# Mutating a nanobody against a bacterial DUF218 domain-containing protein

Target, the DUF218 protein: MNRPFDCITDFIFIENQPAKADIILVPGGLRPQLMDKAIELYQQGFAPYILPSGGIGPKLAKEIEAGVSNWKSEWEFLQNIALAHGVPEKAILKEDKALHTFDNASLSWQVVQENNIVVKKAILVCKAHHARRALLTYQTAFSSEVEYIICPIIDDRDVQKDNWFLDDAKIEMVMSEVVKVGQYFAKHFSNLNKS

Starting nanobody, numbered sequentially along its chain: QVQLVESGGGLVQAGGSLRLSCGASGTISNLNSMGWYRQASGKQRELVASIRKSGYKYYADSVKGRFTISRDNAKNTVYLQMNSLKPEDTAVYYCKALYVTSTLLAEYWGQGTQVTVSS

The two are predicted to dock like this:
Amino acid sequence: MNRPFDCITDFIFIENQPAKADIILVPGGLRPQLMDKAIELYQQGFAPYILPSGGIGPKLAKEIEAGVSNWKSEWEFLQNIALAHGVPEKAILKEDKALHTFDNASLSWQVVQENNIVVKKAILVCKAHHARRALLTYQTAFSSEVEYIICPIIDDRDVQKDNWFLDDAKIEMVMSEVVKVGQYFAKHFSNLNKS
Amino acid sequence: QVQLVESGGGLVQAGGSLRLSCGASGTISNLNSMGWYRQASGKQRELVASIRKSGYKYYADSVKGRFTISRDNAKNTVYLQMNSLKPEDTAVYYCKALYVTSTLLAEYWGQGTQVTVSS
Repeated sequence: MNRPFDCITDFIFIENQPAKADIILVPGGLRPQLMDKAIELYQQGFAPYILPSGGIGPKLAKEIEAGVSNWKSEWEFLQNIALAHGVPEKAILKEDKALHTFDNASLSWQVVQENNIVVKKAILVCKAHHARRALLTYQTAFSSEVEYIICPIIDDRDVQKDNWFLDDAKIEMVMSEVVKVGQYFAKHFSNLNKS
Repeated sequence: QVQLVESGGGLVQAGGSLRLSCGASGTISNLNSMGWYRQASGKQRELVASIRKSGYKYYADSVKGRFTISRDNAKNTVYLQMNSLKPEDTAVYYCKALYVTSTLLAEYWGQGTQVTVSS
């Protein structure tokens, strides 16, 4: 079947089979499902480290202002989920300043270098509808030699490759990612030409 | 508020079996995971097995192939089938449940049940 939205589905919803890697990367957010997936991969032995990344993004900032959250960062929230599941503290690397996806990638690269971790393969845990943009962002921030294994999750908004085109809210979420890829990556590609 | 009630501990000879149960009671929406920890005398509490809401099961290396965790999601009850028990499995076994939202991480622990494996 050749439907007009299939090319968007293929572009956005990338996924790989889990495989051994040097690190598990988790772009930040307040979605427990992201860390749940990272913990499962860690406990299956796919990588020795998890690097959750996230500072005080807009949602957390609003929750702190409203008095309903006392997390100091998205990283702290994600770290505590991993600790509560028995992941050793030494396996969890720290990036707690990132405010957006590009920060997640660029600051995570700094953490990897500061810890003298050689990364040839990285598992990237992300929301399924965010997968293409997450991959592109990490590819522009990390060494060009890094190979990525995309392990997406479905969060409670239930945006999936087989259903996103059936619901207006899901359509908006997926098409918003297409817009952001177009909007954000021209500058990044220009910067690559300068190095 | 979640309350955890363990049962099934006791004394057993090496090579024997026991089945632990842990039921969650109280007002809950959905637990993210349930599992078992154990603490031998003079040692730190260690994770033995857990089961997540997704059904993913984790086992410590020391119990793989001998212990089986299962969960009845409708009853929020977790079971630990312990086979081929060794004296090294002697410990107090604690049930743990985890509830997570964007604003709250809540850990719930049972009172523990003694498992003693004689040689």

All structures and binding effects here, however plausible, are computed predictions rather than measurements.

## 1. S33R/S102K

What happens when two nanobody serines, in CDR1 and CDR3, become long and positively charged?

Result: The predicted effect is strongly negative, so the starting design remains the parent, the best so far. In it, S33 hydrogen-bonds to target H85 and S102 rests against target L30. The mutant cannot be placed reliably on the target, leaving the cause open.

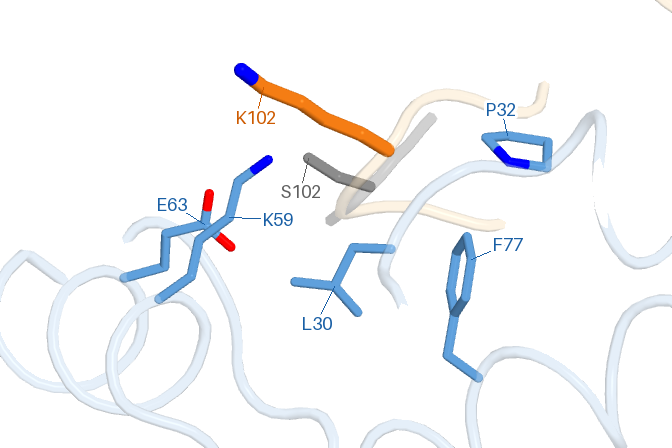
S102K near target L30, E63 and F77, with the old side chain gray, the new one orange and target residues blue. Dashes in these pictures mark polar contacts in a single prediction; only those that persist from model to model count as bonds in the text.

## 2. T103M/L105Q

How does CDR3 respond to a longer side chain at 103 and a polar one at 105?

Result: The mutant scores below the parent and is dropped. Methionine touches target V68, as threonine did. L105 lies against target W71, N80, I81 and A84; glutamine loses A84 but reaches F77 and hydrogen-bonds to its backbone. Burying an amide on this largely nonpolar patch may cost more than the bond repays.

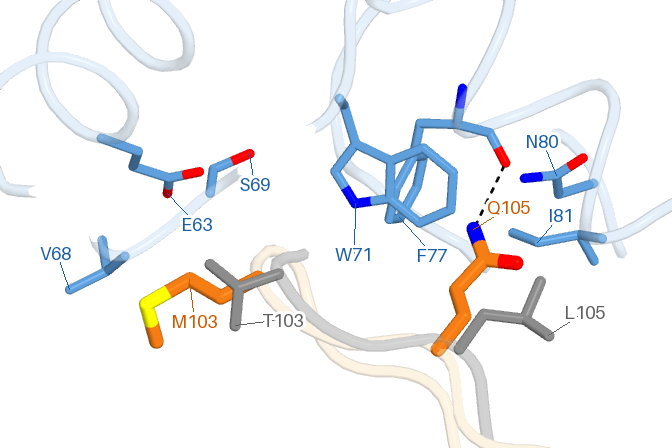
L105Q and T103M with target V68, W71, F77, N80 and I81.

## 3. N32H/L105V

What about a ring in CDR1 and a shorter hydrophobe in CDR3?

Result: The pair is predicted to improve binding and becomes the parent. Where N32 only grazed target D36, histidine hydrogen-bonds to it and leans on target P32. Valine keeps target W71 and N80, exchanging I81 and A84 for F77. The nanobody's S102 also gains a backbone hydrogen bond to target W71. Either mutation could account for the gain.

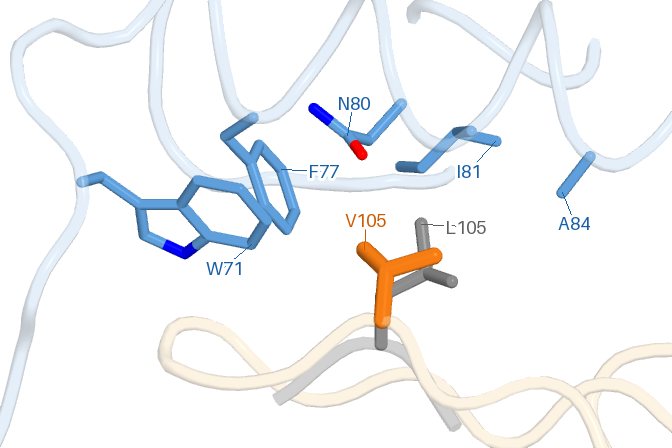
L105V among target W71, F77, N80, I81 and A84.

## 4. Y56I/Y58H

How do isoleucine and histidine compare with the two tyrosines of CDR2?

Result: They score far below the parent, which stands. Y56 lies against helical target residue E40, which isoleucine hardly reaches, while H58 keeps the tyrosine's contact with target Q43. A broad ring may cover this helix better than a short, branched chain.

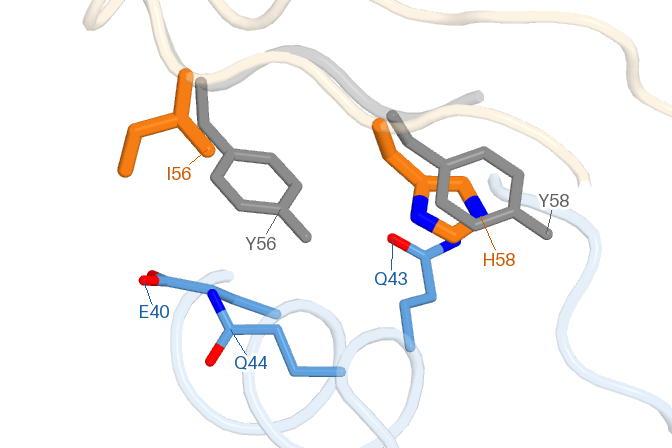
Y56I and Y58H beside target E40, Q43 and Q44.

## 5. Y58R/K96N

Suppose CDR2 gains a positive charge and CDR3 loses one?

Result: The change is predicted to be highly deleterious and is discarded. In the parent, Y58 meets target Q43, and K96 donates a hydrogen bond to the backbone of target A84. Asparagine may be too short to replace lysine, but no dependable binding pose emerges to show it.

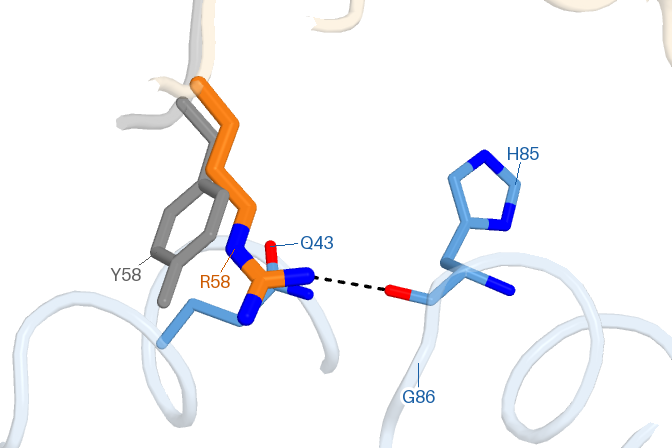
Y58R near target Q43, H85 and G86.

## 6. R52M/V105L

What follows if a CDR2 arginine becomes methionine and leucine returns to 105?

Result: The predicted effect is positive, and both mutations carry forward. R52 made a salt bridge with target E40 and hydrogen bonds to Q43 and H85. Methionine gives these up, keeps packing against target I39 and H85, and adds D36. Leucine regains target I81 in place of F77, and the nanobody's Y56 now hydrogen-bonds to Q43. Methionine may fit here without the cost of stripping water from a charge, though leucine could also explain the gain.

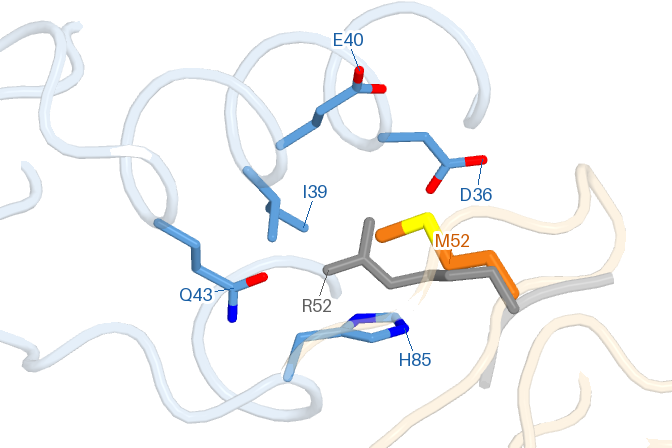
R52M among target D36, I39, E40, Q43 and H85.

## 7. Y56P/L105G

What do proline in CDR2 and glycine in CDR3 do?

Result: They are predicted to impair binding severely and are not kept. Proline loses the tyrosine's hold on target E40 and Q43. Glycine leaves target W71, N80 and I81, making only a backbone hydrogen bond to N70. The nanobody shifts, breaking its bonds from S33 to target H85 and from framework Y37 to target A84. Removing two large side chains probably leaves too little to hold the original position.

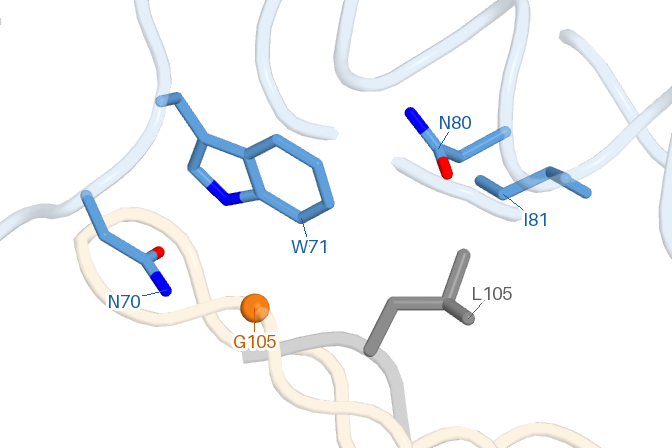
L105G with target N70, W71, N80 and I81.

## 8. K96R/S102G

Within CDR3, what comes of exchanging one base for another and removing a hydroxyl?

Result: The mutant is inferior by the score, and the parent stays. Arginine preserves the bond to the target's A84 backbone. By now S102 touches target L30 and hydrogen-bonds to E63 and, through its backbone, to W71; glycine loses all of this. The nanobody's V100 also leaves target F77 and I81, suggesting a looser loop.

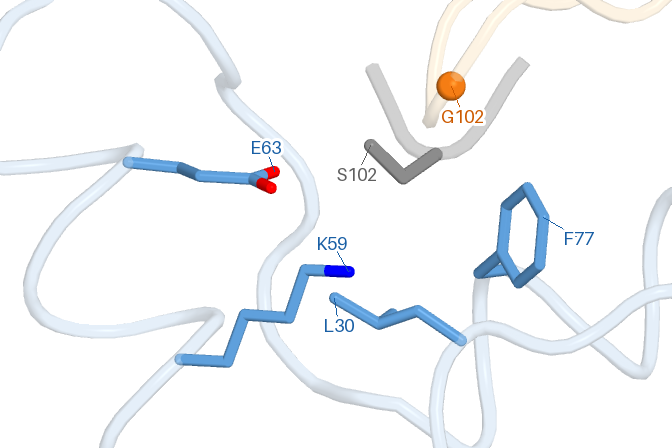
S102G near target L30, K59, E63 and F77.

## 9. L98E/S102V

What if CDR3 takes an acid at 98 and a branched hydrophobe at 102?

Result: The predicted effect is sharply negative, so neither is retained. L98 sits against the small, nonpolar target A84, plausibly a poor neighbor for a charge, and valine lacks the hydroxyl that serine offers target E63. With no trustworthy model of the complex, both explanations remain conjecture.

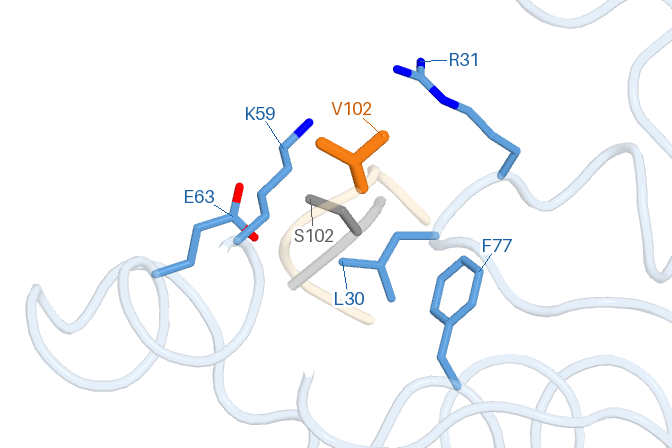
S102V near target L30, R31, K59, E63 and F77.

## 10. Y56H/K96T

How does the nanobody fare with a smaller ring at 56 and a shorter side chain at 96?

Result: It scores far below the parent and is set aside. Histidine still meets target E40 but loses the hydrogen bond to Q43. Threonine makes no lasting target contact, so the bond to the A84 backbone disappears, consistent with a need for reach at 96.

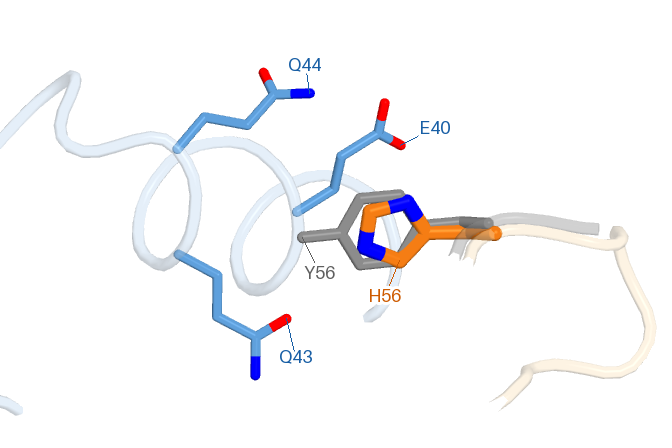
Y56H beside target E40, Q43 and Q44.

## 11. H32N/Y56F

What happens when asparagine returns to 32 and the ring at 56 loses its hydroxyl?

Result: The pair is predicted to be neutral, and the parent is kept. Asparagine now hydrogen-bonds to target D36 and H85, so histidine is not the only possible partner for D36. Phenylalanine cannot hydrogen-bond to target Q43 but spreads across E40, Q43 and Q44. Ring coverage may matter more than the hydroxyl.

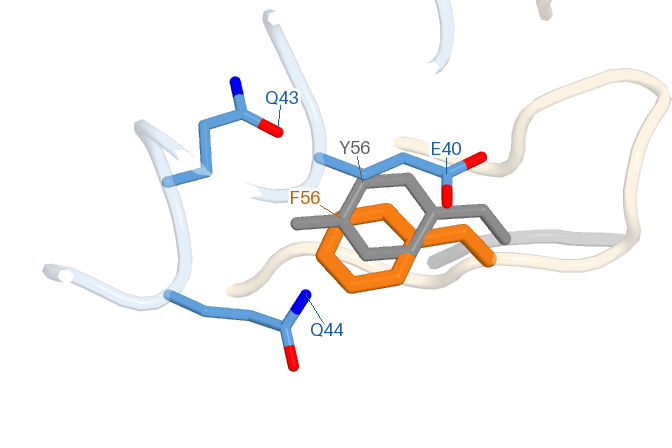
Y56F against target E40, Q43 and Q44.

## 12. T101F/S102I

What is the effect of two adjacent hydrophobes in CDR3?

Result: They are predicted to impair binding and are dropped. T101 only brushed target F77, and phenylalanine finds no stable partner. Isoleucine loses the serine's hydrogen bonds to target E63 and W71. The nanobody's T103 takes these over but leaves target V68, while V100 loses target F77 and I81. The added bulk seems to rearrange the loop at the expense of existing packing.

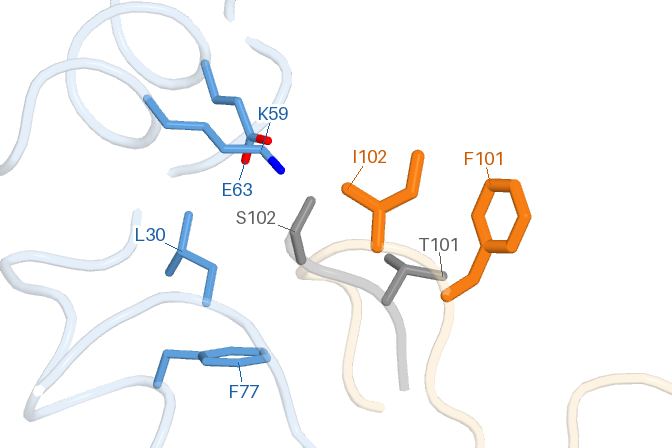
S102I and T101F near target L30, K59, E63 and F77.

## 13. Y58R/L98I

How does arginine at 58 perform alongside an isomer of leucine at 98?

Result: The mutant scores below the parent, which is unchanged. Arginine maintains contact with target Q43, and isoleucine adds target H85 to A84. Elsewhere, the nanobody's M52 loses target I39 and H85, and Y37 loses its bond to the A84 backbone. These indirect losses may outweigh the new contacts.

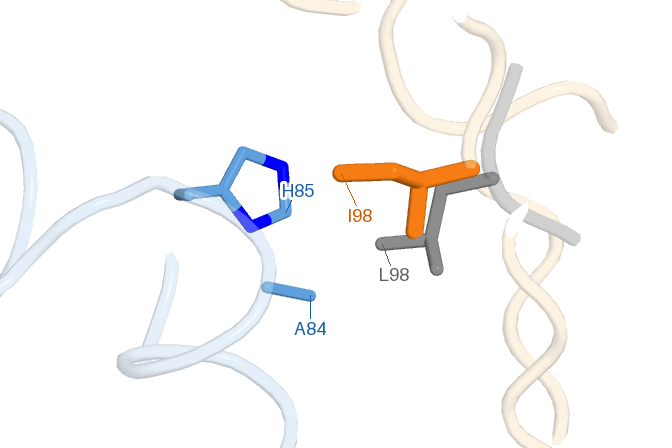
L98I with target A84 and H85.

## 14. Y56W/L98I

And the same isoleucine with tryptophan at 56?

Result: This combination is predicted to be beneficial and becomes the parent. Tryptophan keeps target E40 and the hydrogen bond to Q43 while extending to Q44. I98 again spans target A84 and H85, and the nanobody's L105 and E107 close on A84. Since both this mutant and the previous one carry I98, their difference arises at 56 and 58. The larger ring plausibly helps, though isoleucine's own share is unknown.

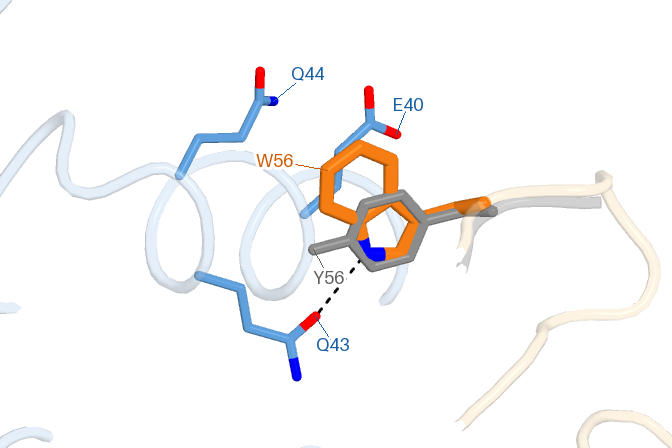
Y56W against target E40, Q43 and Q44.

## 15. S33D/Y58F

What do an acid in CDR1 and one hydroxyl fewer in CDR2 bring?

Result: The mutant is far inferior by the score and is discarded. Aspartate touches and hydrogen-bonds to target H85 as serine did, and phenylalanine still meets target Q43. The contacts do not explain the drop, although confining a charge at 33 could be costly.

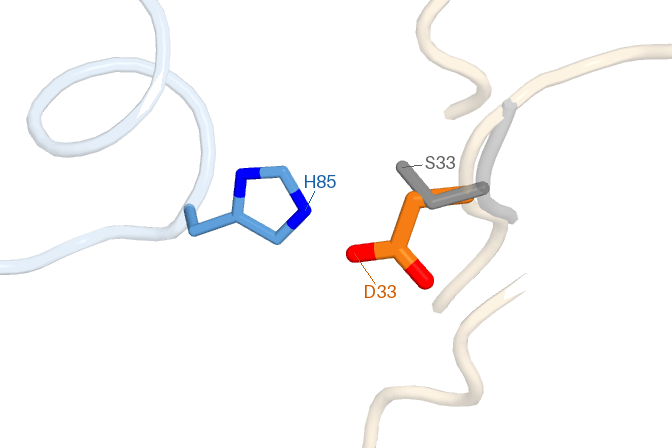
S33D beside target H85.

## 16. I98V/S102P

What happens with valine at 98 and a backbone-constraining proline at 102?

Result: The mutant scores about level with the parent, which stays. Valine keeps target A84 and H85. Proline loses target L30 and the bond to E63 but preserves the backbone hydrogen bond to W71. Loop shape may therefore count for more than the serine's hydroxyl.

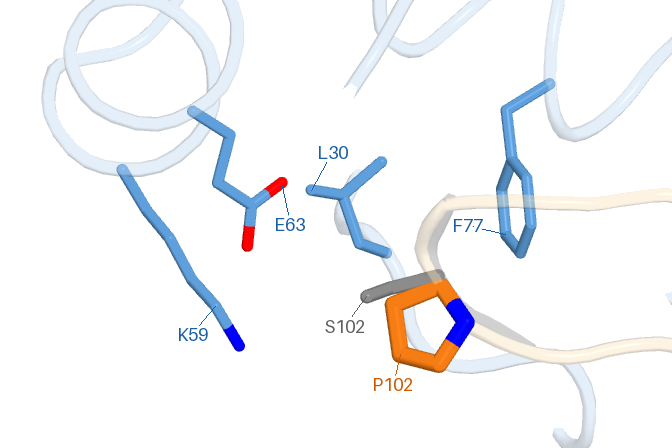
S102P near target L30, K59, E63 and F77.

## 17. S33G/L104K

What about glycine in CDR1 with lysine in CDR3?

Result: The predicted effect is negative, and the parent holds. Glycine loses the hydrogen bond to target H85 and scarcely touches it. Lysine, like the leucine before it, only skims target W71, making position 33 the likelier cause.

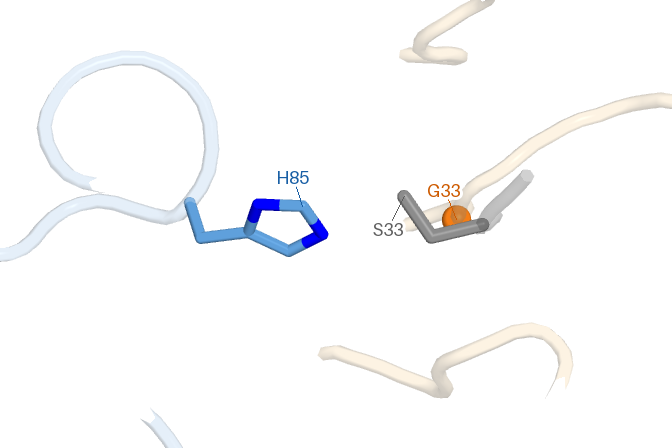
S33G beside target H85.

## What the predictions favor

The best design is mutant 14, which carries N32H/R52M/Y56W/L98I. It scores far above the starting nanobody and has a confidently modelled interface.

Final sequence: QVQLVESGGGLVQAGGSLRLSCGASGTISNLHSMGWYRQASGKQRELVASIMKSGWKYYADSVKGRFTISRDNAKNTVYLQMNSLKPEDTAVYYCKAIYVTSTLLAEYWGQGTQVTVSS

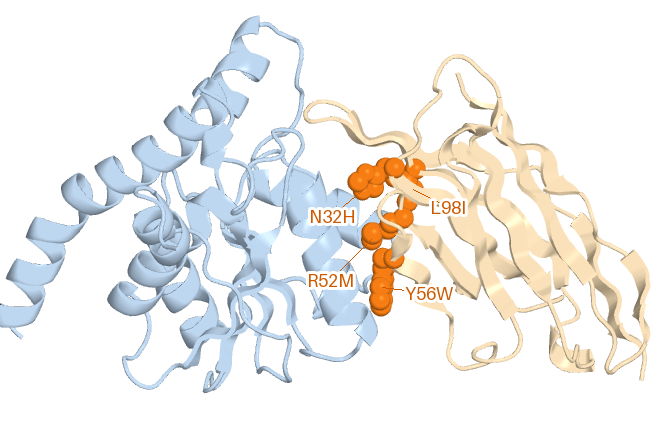
The final complex, with the target pale blue, the nanobody pale orange and side chains that differ from the start as orange spheres.

Because mutations came in pairs, preferences at single positions are inferences. Along the target helix bearing D36, I39, E40, Q43 and Q44, the predictions favor a hydrogen-bond donor at nanobody position 32, methionine over arginine at 52, a large aromatic ring at 56, preferably tryptophan, and tyrosine at 58.

Around target A84 and H85, they favor the small, neutral serine at 33, a lysine at 96 that reaches the backbone, and an aliphatic residue at 98. The patch formed by target W71, F77, N80 and I81 suits the nonpolar V100 and leucine or valine at 105. At 102, serine or proline appears to suit the loop's backbone bond to target W71.

The changes to avoid are those found only in mutants predicted to bind less well: a charge at 33 or 98, shorter side chains at 56 or 96, replacement of Y58, bulky residues at 101 or 102, glutamine at 105, and glycine at 33, 102 or 105.